The starting design is a 70-residue minibinder that lays two helices against a DUF3846 domain-containing protein from Rhodococcus. All structures and binding outcomes here are computed, and none has been checked by experiment.

Target sequence: MGNMMKAYVIHSNGQIEALDLADGATEALHLAVSEDIDEIPFTSDARFLVDPWAKFKALNPNTVANEIYRALGPDLVEGDYMAGAVAIVGISDTGLWTDVPSWVEMVLAVPDPSLE

Starting binder sequence: PTRDERLLEAYLAQAEATLRQLHRENLPQYMRAKGIETEEEADRVFEVRLQEALAALGPVYMDNLRRARQ

A model of the two together, with the target as the first chain:
């Protein structure tokens, strides 16, 4: 109940959403991404969570998620892409989801309205 | 430059620096993941991907900035 885990959701329209994952946290990821989610390899310390049925559902390609993944992750099968909302979570040495690494926060920084 | 242009420039500089640092720290893993045999080729591929990522991130940052003002 007291464990907080931070994740980021990249929406296909470009909106970036930070999630604080406490009790019910897995539900928040499913609500944001999809009821069924796949974890796909990305970096040594982070994973992408995707909707495996997104293309069948005709969801829009997720340009931001695809570009970040292409920059840092393994090659996707030629012509493949991610669609719909995509989440990034941290991953532990034992394969458990953890806080997203700080570099993800730096890359996906939401503008600070106080600096306006 | 306008305030928004300065904010965008600062954000993109931060994102670029972060991604470059990550690439340096994970170069062997990157080479294995991409199937690339030399560091020179890996850096060249990364540079292309980096510029593509920054090009996608800039407009998204501006869209989110506009949303935050509403």
């Amino acid at each position: 109940m007291g464990n907080m885990m931070k994740a980021y959701v990249i929406h296909s329209n470009g909106q970036i959403e930070a999630l604080d994952l406490a009790d019910g946290a897995t539900e928040a990821l499913h609500l944001a991404v999809s009821e069924d989610i796949d974890e796909i390899p990305f970096t040594s310390d982070a994973r992408f969570l995707v909707d495996p049925w997104a293309k069948f559902k005709a969801l829009n390609p997720n340009t931001v998620a695809n570009e970040i993944y292409r920059a840092l992750g393994p090659d996707l099968v030629e012509g493949d892409y991610m669609a719909g909302a995509v989440a990034i979570v941290g991953i532990s040495d034992t394969g458990l989801w953890t806080d997203v690494p700080s570099w993800v926060e730096m890359v996906l920084a939401v503008p600070d309205p106080s600096l306006e | 430059p306008t305030r928004d242009e300065r904010l965008l420039e600062a954000y993109l500089a931060q994102a670029e620096a972060t991604l470059r640092q990550l690439h340096r720290e994970n170069l062997p893993q990157y080479m294995r993941a991409k199937g690339i045999e030399t560091e020179e080729e890996a850096d060249r591929v990364f540079e292309v991907r980096l510029q593509e990522a920054l090009a996608a991130l800039g407009p998204v940052y501006m869209d989110n900035l506009r949303r935050a003002r509403q």

On the binder's first helix, Y11, Q14, T18, L19 and L22 cover a hydrophobic surface formed by target L72, W103, M106, V107 and A109, while binder K34 makes a salt bridge with target D75. The second helix runs past the target's charged E67 and R70, across V64 and on to P111. This design is the initial reference, the best variant so far, on which a trial is built and against which it is judged. Mutations are always in the binder.

Trial 1 reverses a charge with R69E, at a second-helix position that has no lasting contact with the target. Predicted binding is essentially unchanged, and the reference stays. The glutamate finds no steady partner either, which probably explains why the charge matters so little.

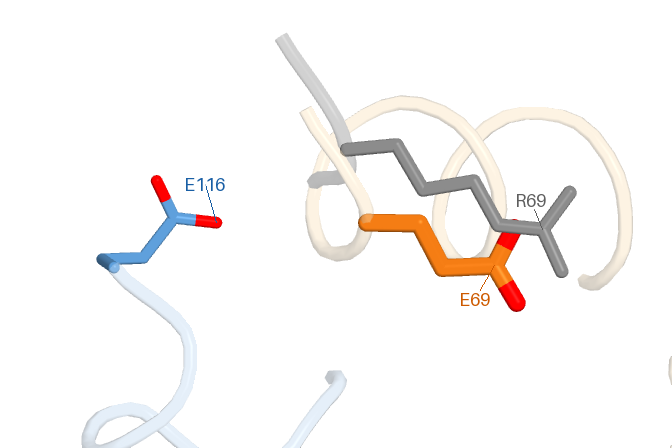
R69E near target E116, with the old side chain in gray, the new one in orange and the target in blue. The close-ups each come from a single predicted structure, whose polar contacts are dashed; the text counts only contacts that most of the models share.

Trial 2 combines Y11V, Y30R and N64I. Binder Y11 hydrogen bonds to the backbone of target V107 and rests on A109, binder Y30 lies against target L72, and binder N64 bonds to the backbone of target G14 while touching P111. Predicted binding is far weaker, and the set is dropped. The variant cannot be placed reliably on the target, so its contacts are unknown. Losing aromatic surface and hydrogen bonding together is a plausible cause, but no single mutation can be blamed.

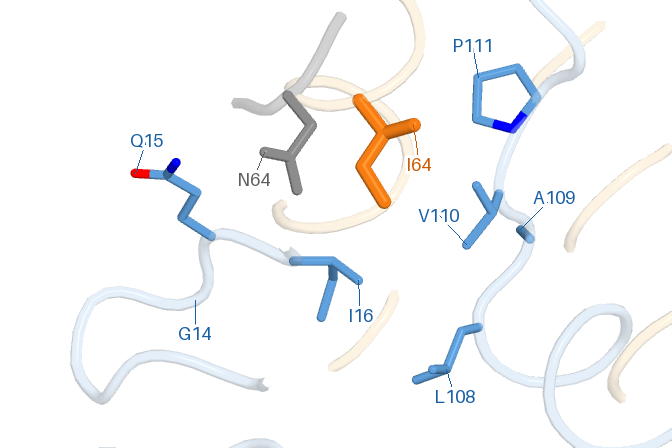
N64I with target G14, Q15, I16 and P111.

Trial 3 makes R3H, A53G and L65N. Binder R3 hydrogen bonds to the backbone of target E116, while A53 and L65 sit against target E67 and P111, respectively. The combination is computed to be highly unfavorable and is discarded. No dependable binding arrangement emerges. Glycine may loosen the second helix, and asparagine may be a poor partner for a nonpolar proline ring, though the trial cannot separate these effects.

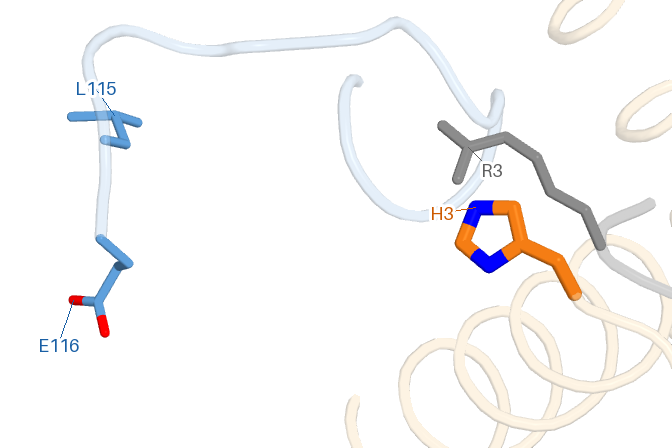
R3H beside target L115 and E116.

In trial 4, Y11F removes the hydroxyl from the tyrosine that bonds to the backbone of target V107. Expected affinity hardly moves, so tyrosine stays. The phenylalanine gives up the hydrogen bond but lies against target V107, L108 and A109, suggesting that the ring's nonpolar contact is enough here.

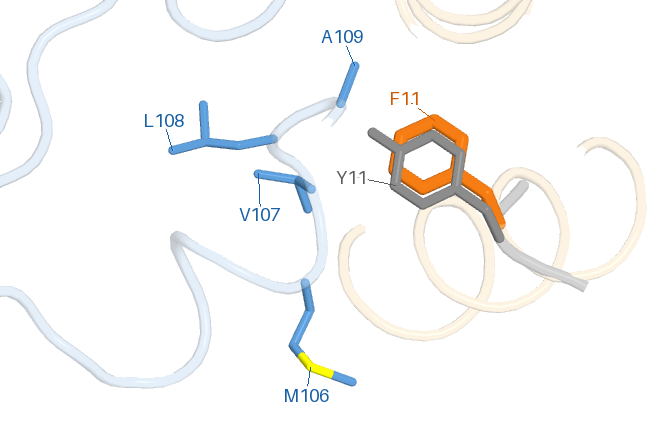
Y11F with target M106, V107, L108 and A109.

Trial 5 alters the second helix with R49W, Y61W and R67S. Binder R49 touches target A71 and the similarly charged R70, binder Y61 meets target P111, and binder R67 leans on target Q15. These mutations are expected to reduce affinity sharply and are not kept. The modelled complex is too uncertain to show new contacts. The bulky tryptophans may be hard to accommodate, but that remains a guess.

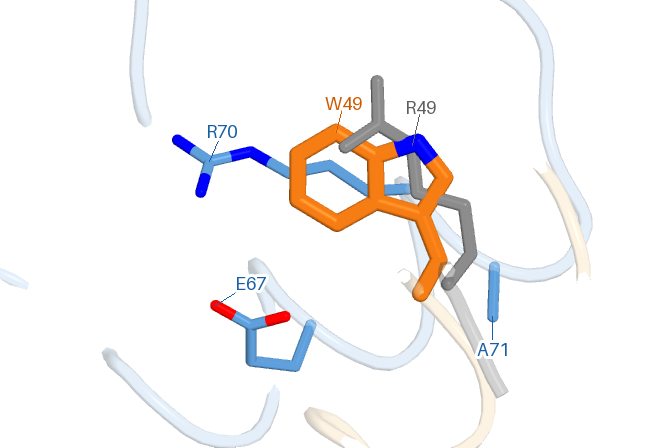
R49W near target E67, R70 and A71.

Trial 6 is A33G, which removes a first-helix methyl group resting on target P74. Predicted binding is stronger, and this variant becomes the reference. The backbone of G33 now hydrogen bonds to the backbone of target D75. Glycine usually costs helix stability, but here its small size and flexibility may let the main chains approach closely enough to pair.

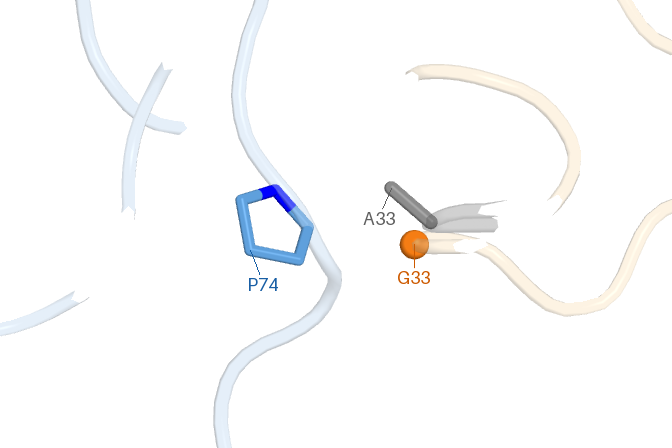
A33G next to target P74.

Trial 7 brings together L7F, L57Q and R67V. In the new reference, binder L7 grazes target L115, binder L57 sits on target V64, and binder R67 bonds to the backbone of target N13 while touching Q15. The result is much weaker predicted binding, and the reference holds. F7 makes fuller contact with target L115, but V67 loses the hydrogen bond and Q57 only skims target V64, I68, V107 and A109. A polar amide among those hydrophobic residues is a likely liability, although L57Q is not tested alone.

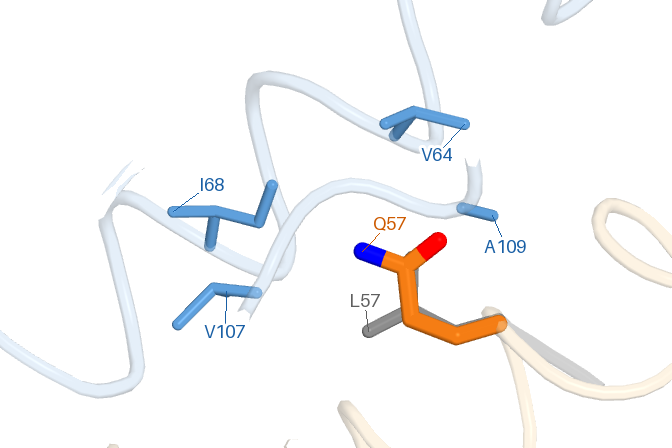
L57Q among target V64, I68, V107 and A109.

Trial 8, E52R, replaces a glutamate that lies close to the target's negatively charged E67. The change is computed to be roughly neutral and is not adopted. R52 forms a salt bridge with target E67 but also comes near the positive target R70. With opposite charges side by side on the target, the reversal seems to trade one repulsion for another.

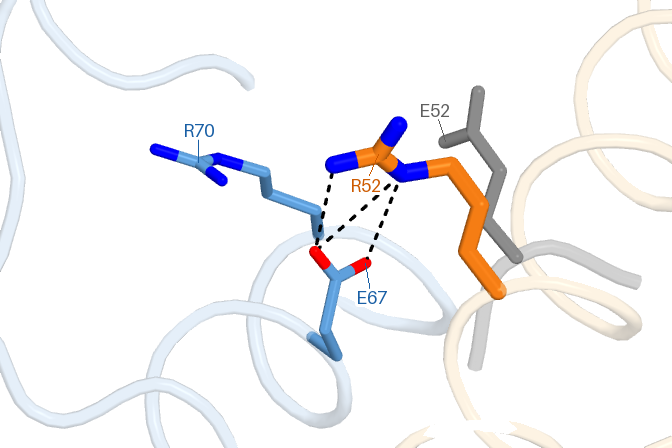
E52R with target E67 and R70.

Trial 9 tests R69Q, at an arginine that in the current reference makes a salt bridge with target E116. Predicted binding stays about level, and arginine remains. Glutamine has no steady hold on the target, so this bridge appears to be worth little, perhaps because it involves the very end of the target chain, where residues are often mobile.

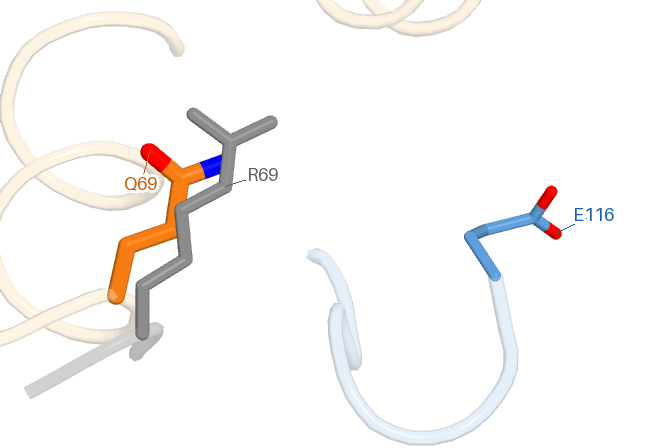
R69Q near target E116.

Trial 10 pairs Y11W with R69N. Binder Y11 touches target V107 and A109 and bonds to the V107 backbone, while binder R69 pairs with target E116. Together they are expected to reduce affinity greatly, and neither is retained. N69 loses touch with the target, W11 bonds to the backbone of target M106, and binder Q14 loses its own bond to that residue. Since other replacements of R69 are tolerated, suspicion falls on the larger ring disturbing its neighbors, though the pairing leaves this unproven.

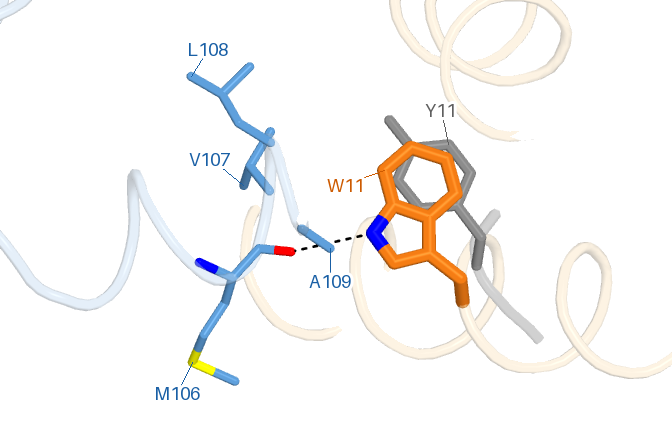
Y11W alongside target M106, V107, L108 and A109.

Trial 11 introduces L22V, K34R and R49E. Binder L22 contacts target L72 and W103. Binder K34 bonds to the backbones of target R70 and G73 as well as pairing with D75, and binder R49 lies against target R70 and A71. The set is computed to be favorable, and all three mutations enter the reference. V22 keeps the leucine's partners, and R34 preserves the lysine's polar interactions while resting on target P74. E49 still touches target R70 and A71, now without placing a positive charge beside that arginine. This relief could explain the gain, but E49 is itself near the negative target E67, and no mutation is isolated.

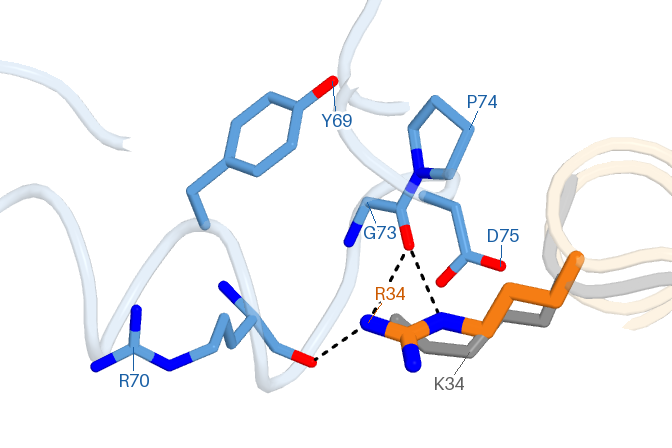
K34R with target R70, G73, P74 and D75.

In trial 12, G33I puts a branched side chain on the residue whose backbone bonds to target D75. Predicted binding is weaker, so glycine stays. I33 rests on target P74, as alanine did, and the backbone hydrogen bond disappears. A new salt bridge between binder E49 and target R70 does not make up the difference. Both alanine and isoleucine appear to hold the main chains apart at this spot.

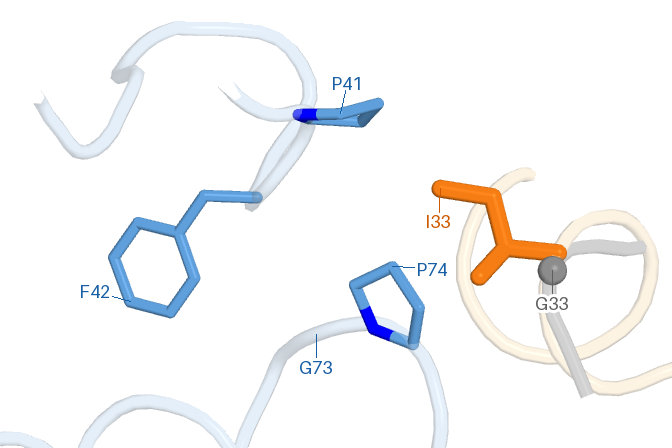
G33I near target P41, F42, G73 and P74.

Trial 13 combines R34K, a return to lysine at the residue engaging target R70, G73, P74 and D75, with V60A, which shortens a side chain touching target I16 and V64. The pair is expected to enhance affinity and is carried forward into the reference. K34 retains the backbone bonds and salt bridge, while A60 only brushes target G14 and V64. Elsewhere, binder R3, Q14 and N64 regain hydrogen bonds to the backbones of target L115, M106 and G14, respectively. The smaller residues may let the helices settle more comfortably, though either mutation could be responsible.

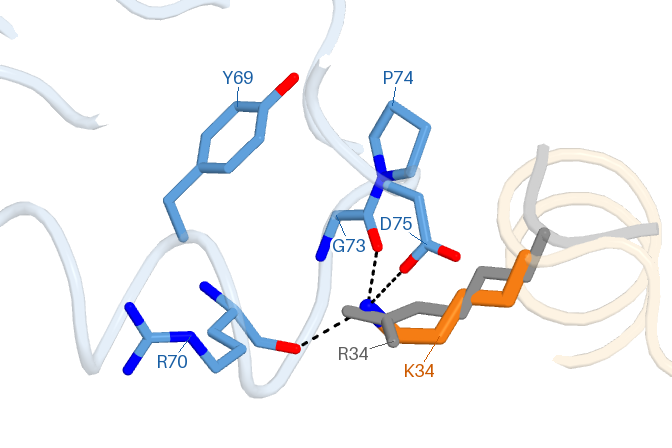
R34K with target R70, G73, P74 and D75.

Trial 14, R67A, truncates the arginine that bonds to the backbone of target N13 and lies along Q15. There is little change in predicted binding, and the reference is kept. Alanine makes no persistent contact, so the arginine's interactions seem dispensable, although a new salt bridge from binder R3 to target E116 may offer some compensation.

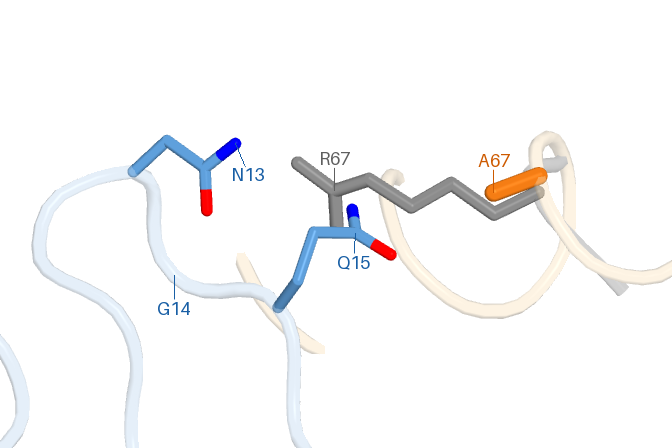
R67A beside target N13, G14 and Q15.

Trial 15 makes Q14R and Q51R. Binder Q14 touches target M106 and bonds to its backbone, whereas binder Q51 has no regular target partner. The pair is computed to be about neutral and is set aside. R14 reproduces the glutamine's contacts, and R51 stays unengaged. Both glutamine and arginine offer a hydrogen bond donor on a flexible stem, which may be all that position 14 uses.

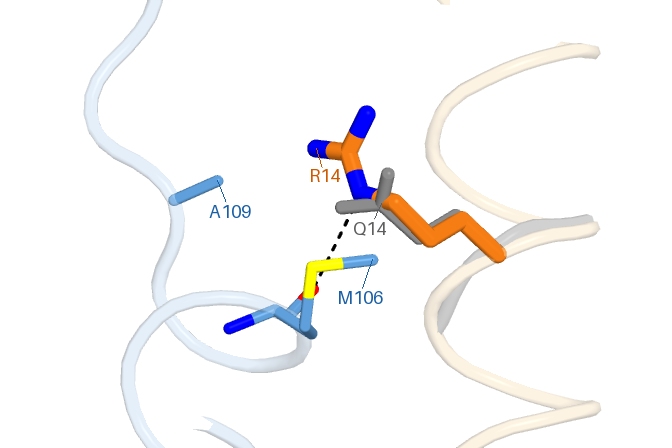
Q14R with target M106 and A109.

Trial 16 uses Y30M to exchange the ring lying on target L72 for a flexible nonpolar chain. Affinity is expected to remain much the same, and tyrosine is retained. M30 makes only glancing contact with target A71 and L72, while binder F46 and A56 pick up contacts with target A71 and V64, respectively. Small gains on the second helix may balance losses on the first.

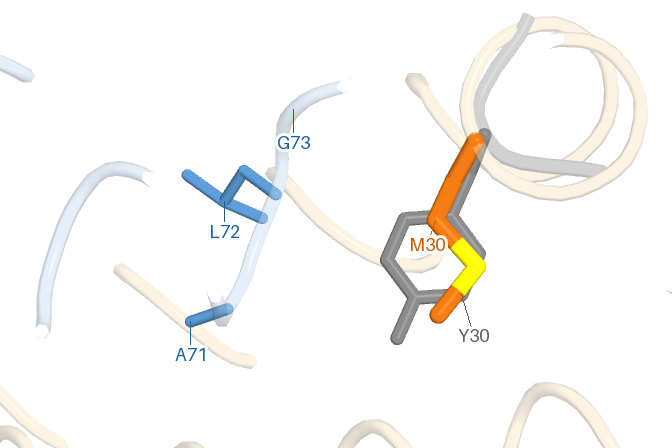
Y30M near target A71, L72 and G73.

Trial 17 is R67Y, again at the arginine that reaches target N13 and Q15. Predicted binding is comparable, leaving the reference in place. Tyrosine lies against target Q15 without the bond to N13. Together with the alanine result, this suggests a permissive position.

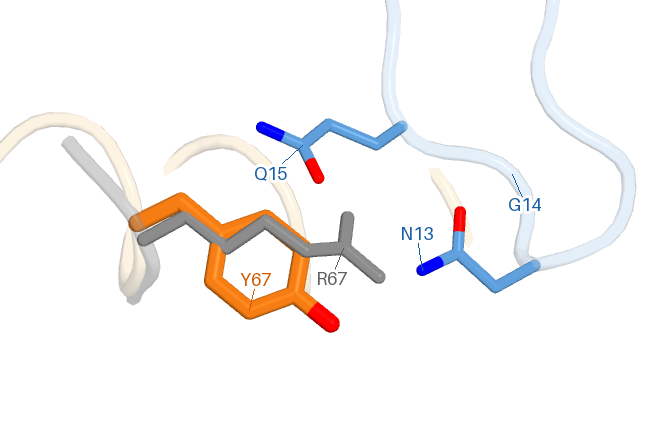
R67Y beside target N13, G14 and Q15.

Trial 18, R3T, shortens the arginine that hydrogen bonds to the backbones of target L115 and E116. The computed effect on binding is negligible, and the mutation is not taken up. Threonine makes no sustained target contact, another hint that interactions with the target's tail contribute little.

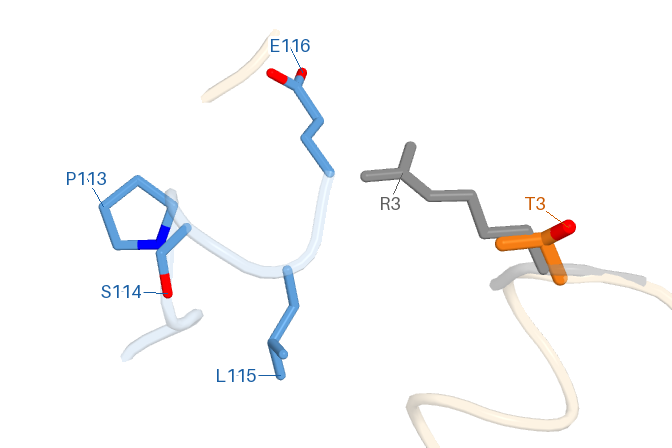
R3T with target P113, S114, L115 and E116.

The best design overall is the one from trial 13, with far stronger predicted binding than the start. It carries L22V, A33G, R49E and V60A, with position 34 back at its original lysine.

Final binder sequence: PTRDERLLEAYLAQAEATLRQVHRENLPQYMRGKGIETEEEADRVFEVELQEALAALGPAYMDNLRRARQ

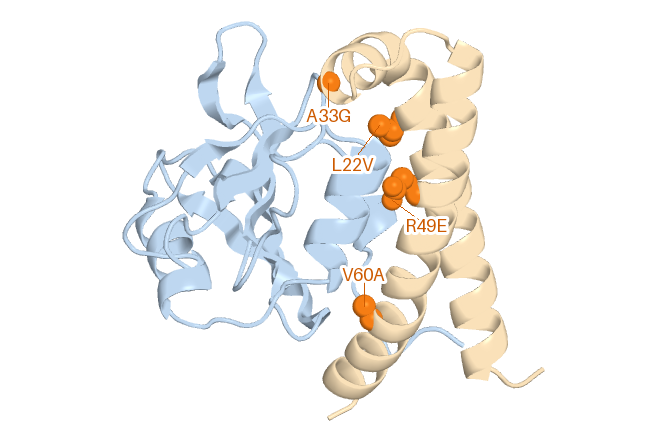
The final complex, with the target in pale blue, the binder in pale orange and the side chains that differ from the start as orange spheres.

For this target, the predictions favor a binder that combines hydrophobic coverage with hydrogen bonds to exposed backbone. On the first helix, that means tyrosine or phenylalanine at position 11 and modestly sized side chains with nonpolar surface at 18, 19 and 22, facing target L72, W103 and V107. Glutamine or arginine serves at 14. Further along, glycine at 33 has the clearest individual support, and a long positive side chain at 34 engages target D75 and the nearby backbone. Binder N26 and Q29 add backbone bonds around target F42 to S44 in the final model, though no trial tests them.

On the second helix, the favored design has glutamate at 49 beside target R70, alanine at 53, 56 and 60, leucine at 57 against target I68, and Y61, N64 and L65 around target P111. These preferences are less certain because they rest on grouped mutations or on contacts alone. The predictions argue against a side chain at 33 and, more tentatively, against valine or tryptophan at 11, tryptophan at 49 or 61, glycine at 53, and polar residues at 57 or 65. Binder positions 3, 52, 67 and 69 each tolerate the single changes tried, so their charged contacts appear to add little to predicted affinity.